The starting design is an antibody Fv modelled against an XRE family transcriptional regulator from Pseudomonadota.

Target sequence: MPAPPPSPALQHQFGTRIRELRVAMGMSQEAFADRCGFARTYMSRIETGGANPSINAIKVLADALGVSISALFEGM

Starting design: VH: QVQLVQSGAEVKKPGASVKVSCKAFGYTVTTHLMHWVRQAPGQGLEWVGWILFALNLKRYAQKFQGRVTMTRDTSISTAYMELSRLRSDDTAVYYCARGFKGDPYAFDSWGQGTMVTVSS VL: DIQMTQSPSSVSASVGDRVTIACQASQYISKYLNWYQQRPGKAPQLLIYAASSLASGVPSRFSGSGSGTDFTLTINSLQPEDFATYYCQQSRIPPLTFGGGTKLEIK

This is the structural model for those sequences.
């Protein structure tokens, strides 16, 4: 049997959602990182799926975007 | 040149609804938040909520939750705010305001305002 | 919710004067504080964003300062067109909230 194909990591799916919201609001990644109190390199890793943010970091992201935590995970 | 043009003044009785329109000119509406802010006569400013054209997402101040509905029609660059079950303390000028690109929660362009008067 | 307190509620001044308006947030808001000018019968206009950055077309006699919870708008050498009401507004977290306003009147 072939190995199961790799699934998209939840981290990548989440990062894509974060980037989509930020861009739709017209924010640069640097401005969004500053608003969250994150380094821009960490924000880049979040948006590309290279980070596994804690529950507390997810709350910070939701607050900065003005949406609920459940909205960040809609359809996941 | 950015411009927000709102619908005309409305006079309503308590219990009715009002729907205010805001047509945007001079920019792409899908790259900014649109906010609604009101000002009762002789009073300060009060944020009502925002709508995000690109994704049709909305956030309302809790005070208006259940009575306000914000909608948009991207094809004509127009946002709408409907306030239901009107009462006399809803009498105010209602503004639409564009979110600033550097800070989506700052308002860099404002409509001319729409006076809504609620009286028996 | 973050409450914004402005002082004074009104101030009388003469053309050429320097005026300072204070704004205090009930919680830490970093630099996410904006100032608006509203002339009678007109919509507000953005003067200052991010505590100290001048909006496009705003004269250099306007300046903003502060970070955290305490912020100041300063108008140097008042002009006749500066007699208006001024509002601070926090932009860190919804619900977005405004100060009560400061009416600047001619003495």
């Amino acid at each position: 049997m072939p190995a199961p194909p790799p699934s998209p990591a939840l981290q990548h799916q989440f990062g894509t959602r974060i980037r989509e919201l930020r861009v739709a609001m017209g924010m640069s990644q640097e401005a969004f990182a500053d608003r969250c109190g994150f380094a821009r390199t960490y924000m880049s890793r979040i948006e590309t799926g290279g980070a596994n943010p804690s529950i507390n970091a997810i709350k910070v992201l939701a607050d900065a975007l003005g949406v609920s935590i459940s909205a960040l995970f809609e359809g996941m | 040149q950015v411009q927000l043009v709102q619908s005309g003044a409305e006079v309503k009785k308590p219990g009715a609804s009002v729907k205010v329109s805001c047509k945007a000119f001079g920019y792409t509406v899908t790259t900014h938040l649109m906010h609604w802010v009101r000002q009762a006569p002789g009073q300060g400013l009060e944020w009502v909520g925002w709508i995000l054209f690109a994704l049709n997402l909305k956030r309302y101040a809790q005070k208006f939750q259940g009575r306000v509905t914000m909608t948009r029609d991207t094809s004509i660059s127009t946002a709408y705010m409907e306030l239901s079950r009107l009462r006399s303390d809803d009498t105010a000028v209602y503004y639409c305001a564009r979110g600033f690109k550097g800070d989506p929660y700052a308002f860099d362009s404002w409509g001319q305002g729409t006076m809504v008067t609620v009286s028996s | 919710d973050i409450q914004m307190t402005q002082s004074p509620s009104s101030v009388s001044a003469s053309v050429g004067d320097r005026v300072t308006i204070a704004c205090q947030a009930s919680q830490y808001i970093s630099k996410y504080l904006n100032w608006y000018q509203q002339r009678p019968g007109k919509a507000p206009q953005l003067l200052i964003y991010a505590a100290s950055s001048l909006a496009s077309g705003v004269p250099s006699r306007f300046s903003g300062s502060g970070s955290g919870t305490d912020f100041t708008l300063t108008i140097n050498s008042l002009q006749p067109e500066d007699f208006a009401t001024y509002y601070c507004q926090q932009s860190r977290i919804p619900p977005l909230t405004f100060g009560g306003g400061t009416k600047l009147e001619i003495k």

Binder residues are marked HC (heavy chain) or LC (light chain), and numbering runs sequentially along each chain. All structures and binding changes here are a computational model's predictions, not laboratory observations.

HC L33, W50, L52 and L55 cover a target helix carrying E20, A24 and M25. In CDR-H3, HC K101 and P104 lie against the target loop at G26 and M27. Target R35 forms a salt bridge with HC D103, rests against HC Y105 and LC Y32, and hydrogen-bonds to the backbones of LC S91 and R92. Beside it, target D34 pairs with LC K31 and Y32. HC R59 and Y105 hydrogen-bond to the target backbone around G66.

The first mutant, HC P104->W, is predicted to bind worse than the starting design. The proline rests on target M27. Tryptophan keeps that contact, reaches target F32 and R35, and hydrogen-bonds to the backbone of target A64, but HC Y105 loses its packing on R35. The large ring may be gaining contacts at its neighbour's expense.

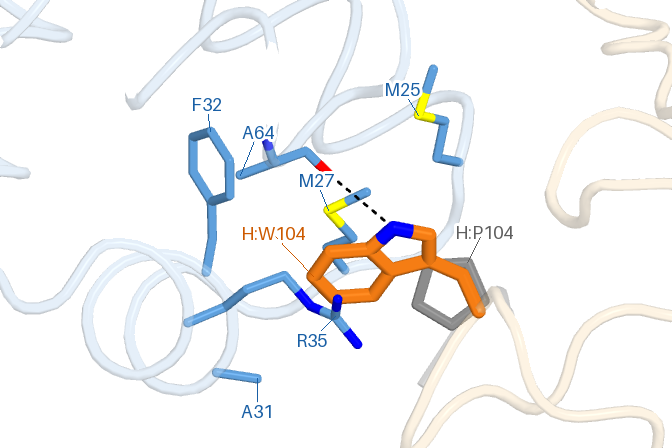
HC P104->W near target M27, F32, R35 and A64, with the old side chain gray, the new one orange and target residues blue. Only one of the repeated predictions is pictured each time, with dashes for its possible hydrogen bonds; the text follows the consensus of the predictions, so the two can differ.

HC T31->S leaves predicted binding about the same. Either residue at this CDR-H1 position only grazes target A24, M25 and G26, so the threonine's methyl group seems to contribute little. The starting design remains the current lead.

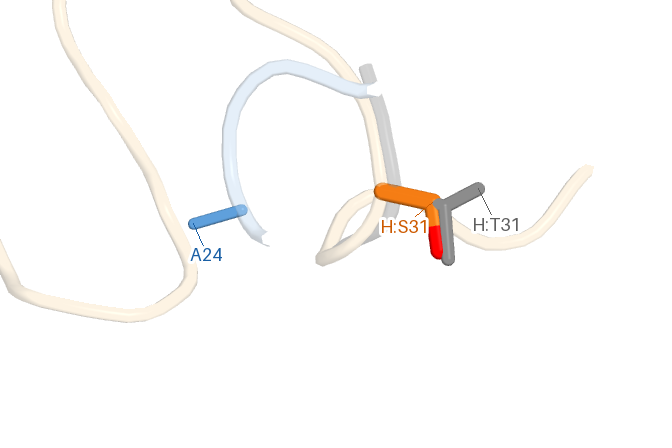
HC T31->S beside target A24.

With HC L33->W, the design is far less likely to bind, by the model. This CDR-H1 residue meets target M25 before and after. Elsewhere, although LC R92 gains a hydrogen bond to the backbone of target R35, HC L55 leaves target E20, HC Y105 leaves R35, and LC K31 loses its salt bridge to target D34. Such scattered losses suggest that the extra bulk shifts the whole binder.

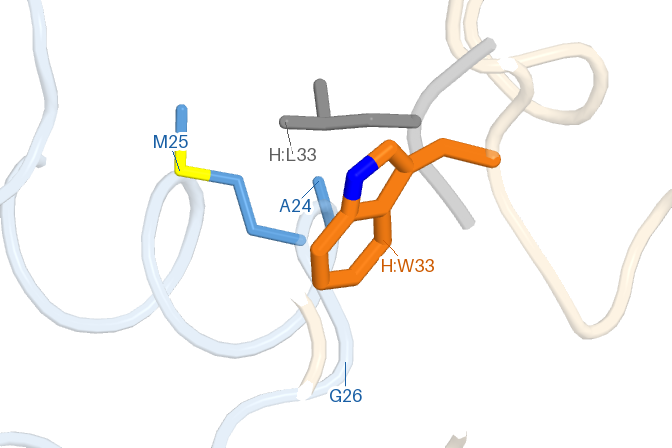
HC L33->W with target A24, M25 and G26.

The mutant HC R59->D is predicted to bind worse. Arginine reaches from CDR-H2 to hydrogen-bond with the backbone of target G66, which aspartate hardly contacts. A short acidic side chain is probably unable to replace this long hydrogen-bond donor.

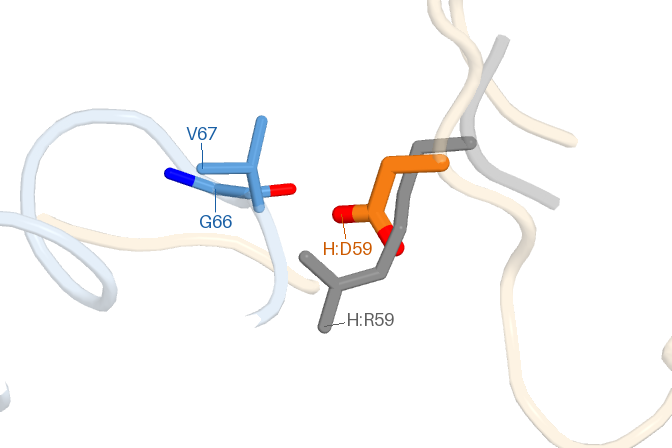
HC R59->D near target G66 and V67.

HC K101->R makes no appreciable difference, by the model. Lysine lies against target G26, whereas arginine keeps the charge but only brushes target G26 and M27. That packing appears dispensable, and the current lead stays unchanged.

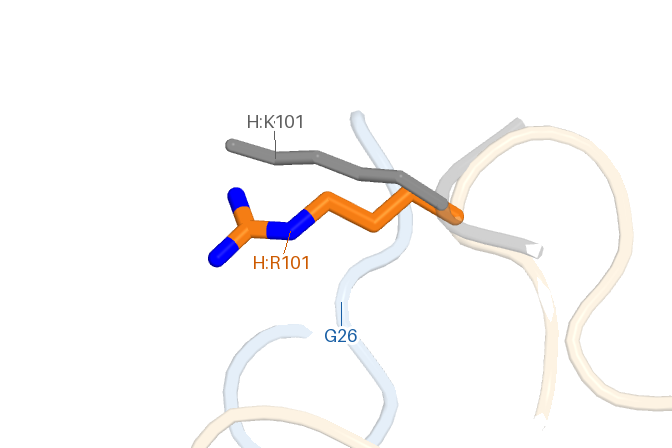
HC K101->R beside target G26.

The design carrying HC Y105->F is predicted to bind better and becomes the current lead. Removing the hydroxyl gives up hydrogen bonds to the backbones of target L65 and G66, but the ring now packs against both while staying on target R35. A buried hydroxyl must repay the cost of leaving water, and these bonds may not have done so.

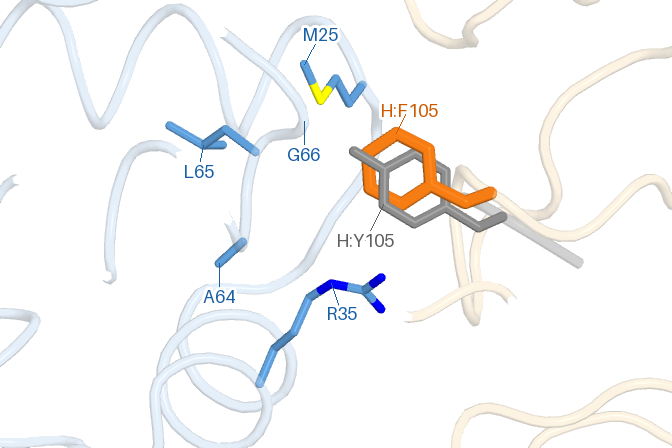
HC Y105->F among target M25, R35, L65 and G66.

Added to this lead, HC T31->K leaves the design about as likely to bind, by the model. In the current lead, HC T31 makes a backbone-to-backbone hydrogen bond with target G26, and lysine preserves it. HC K101 comes off G26 at no evident cost. The substitution is not kept.

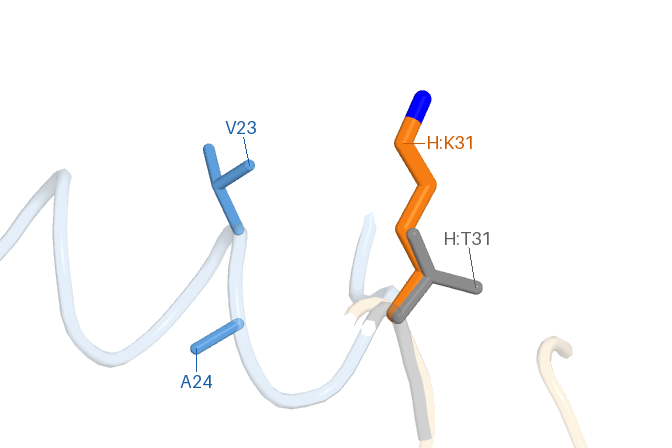
HC T31->K near target V23 and A24.

HC P104->F is predicted to bind far worse. Where proline contacts target M27, phenylalanine also reaches target M25, R35 and L65, and HC W50 gains packing on M25. However, HC F105 loses target L65. Both aromatic replacements thus take a contact from the next residue, and both remove a backbone constraint that may help shape CDR-H3.

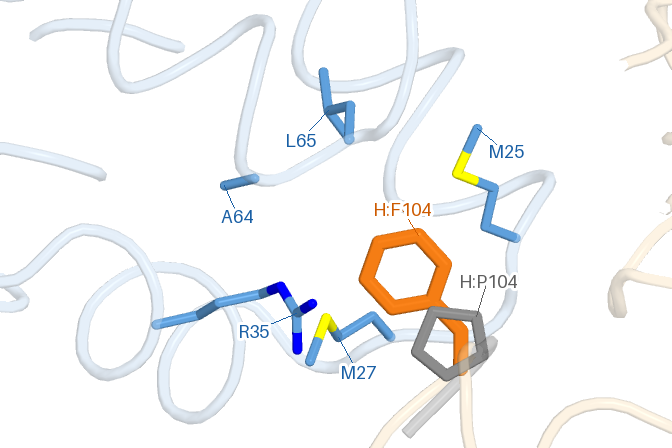
HC P104->F among target M25, M27, R35 and L65.

Predicted binding holds steady with HC T31->I, which is not carried forward. The backbone bond to target G26 persists, and HC K101 again loses its packing there. The more hydrophobic side chain finds no new contact.

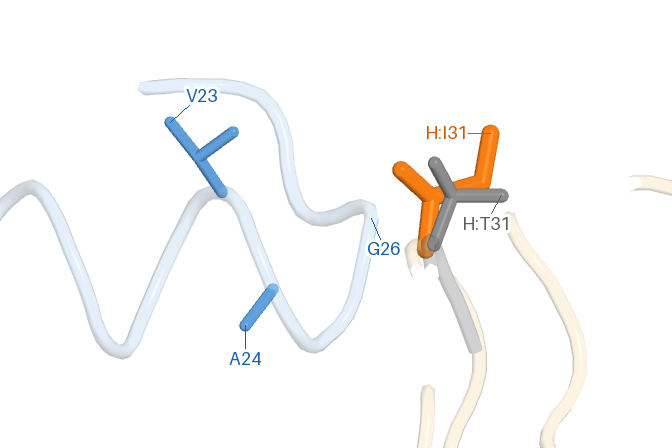
HC T31->I with target V23, A24 and G26.

By the model, LC S91->V makes the design less likely to bind. This CDR-L3 residue keeps its backbone hydrogen bond to target R35, but the salt bridge from HC D103 to R35 disappears. HC T31 and R59 also lose contacts with target G26 and G66, respectively, while HC G102 gains a backbone bond to G26 and HC W50 meets target M25. The branched, nonpolar valine plausibly disturbs the polar arrangement around the arginine.

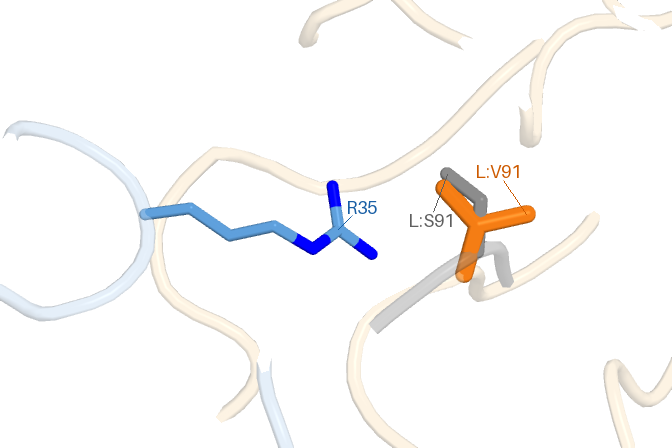
LC S91->V beside target R35.

The HC T31->D mutant is predicted to bind worse. The backbone bond to target G26 survives, but HC K101 comes off G26 and HC R59 off target G66. Since serine, lysine and isoleucine are tolerated, the negative charge may be responsible, though the contacts do not show how.

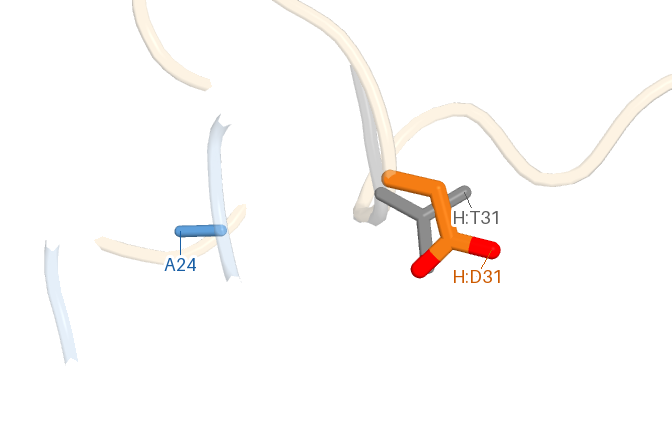
HC T31->D beside target A24.

HC T30->N has little effect on predicted binding and is not kept. Both side chains sit at the interface's edge in CDR-H1, scarcely reaching target A24. Once more, the loss of HC K101 packing on target G26 carries no apparent penalty.

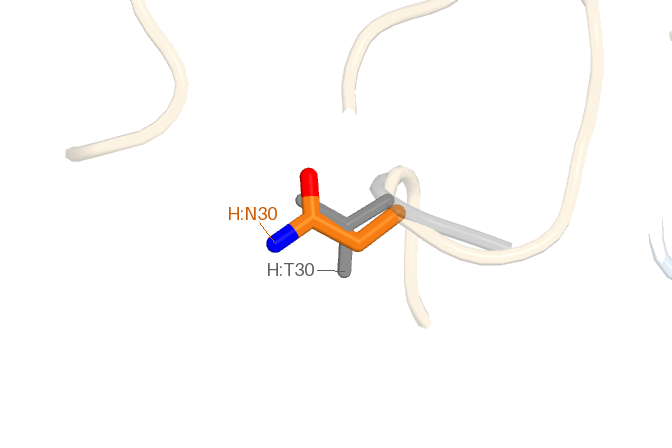
HC T30->N, with no target residue close enough to be drawn.

HC L52->W leaves the design much less likely to bind, by the model. The CDR-H2 leucine sits on target A24 and M25. Tryptophan adds target L21, and HC W50 gains contacts with target M25 and G66. Meanwhile, the backbone bonds from HC T31 to target G26 and from HC H32 to A24 break, and HC L55 leaves target E20. The larger ring seems to pry CDR-H1 away from the target.

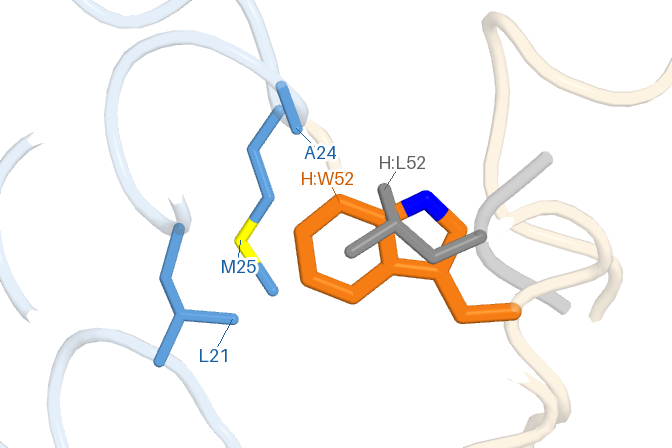
HC L52->W with target L21, A24 and M25.

With LC Y32->D, the design is predicted to bind worse. The CDR-L1 tyrosine hydrogen-bonds to target D34 and the backbone of target R35, and also lies against R35. Aspartate retains only a glancing contact with R35, and the salt bridge from LC K31 to D34 goes too. Losing the ring and placing an acid near D34 probably both contribute.

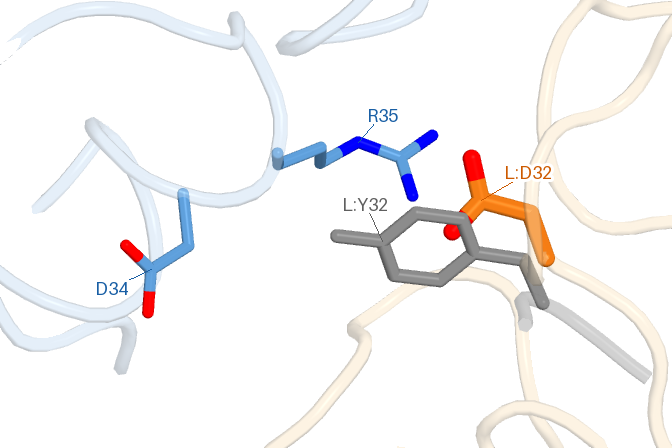
LC Y32->D near target D34 and R35.

At the same position, LC Y32->W is predicted to bind about as well as the current lead. Tryptophan gives up the tyrosine's hydrogen bonds but covers target D34 and R35, and LC I93 gains contact with target D63. Broader packing appears to compensate for the lost bonds. The lead keeps its tyrosine.

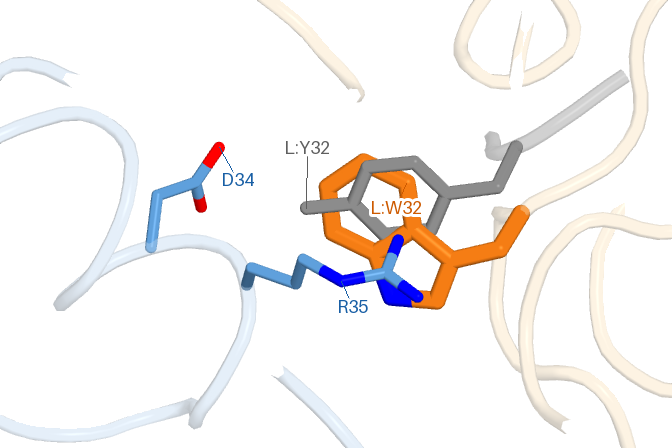
LC Y32->W near target D34 and R35.

LC P94->H is more likely to bind, by the model, and becomes the current lead. Both residues contact target G66 from CDR-L3, so the differences lie elsewhere. HC W50 gains packing on target M25 and G66, while HC R59 and F105 stop packing on G66 and LC R92 loses its backbone bond to target R35. Better seating of HC W50 may help, but it also gains contacts in mutants that fare worse, so the contacts do not fully explain this result.

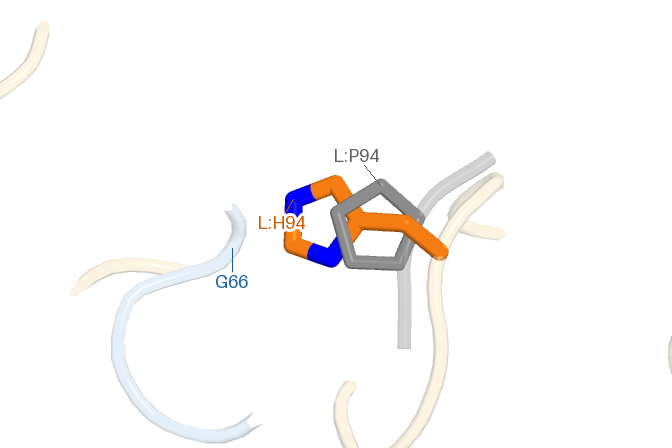
LC P94->H beside target G66.

The best design overall carries HC Y105->F/LC P94->H and is predicted to bind far better than the starting design, with a confidently modelled interface.

Final design: VH: QVQLVQSGAEVKKPGASVKVSCKAFGYTVTTHLMHWVRQAPGQGLEWVGWILFALNLKRYAQKFQGRVTMTRDTSISTAYMELSRLRSDDTAVYYCARGFKGDPFAFDSWGQGTMVTVSS VL: DIQMTQSPSSVSASVGDRVTIACQASQYISKYLNWYQQRPGKAPQLLIYAASSLASGVPSRFSGSGSGTDFTLTINSLQPEDFATYYCQQSRIHPLTFGGGTKLEIK

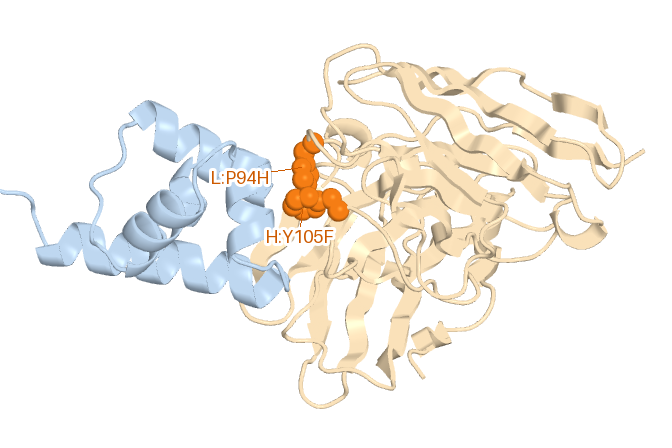
The final complex, with the target pale blue, the binder pale orange and the side chains of HC Y105->F/LC P94->H as orange spheres.

Against this target, the predictions favor a close hydrophobic fit over target A24, M25 and M27: leucines at HC 33 and 52, tryptophan at HC 50 and proline at HC 104, with the CDR-H1 backbone near enough to hydrogen-bond. At target D34 and R35, they favor the complementary charges of LC K31 and HC D103, an aromatic ring at LC 32 and a small serine at LC 91. Around target L65 and G66, they prefer phenylalanine at HC 105, histidine at LC 94 and the long donor side chain of HC R59.

HC 30, 31 and 101 tolerate some variation without predicted gain. The predictions argue against aspartate at HC 31, HC 59 or LC 32, valine at LC 91 and, above all, large aromatic rings at HC 33, 52 or 104, where new contacts come with the loss of existing ones.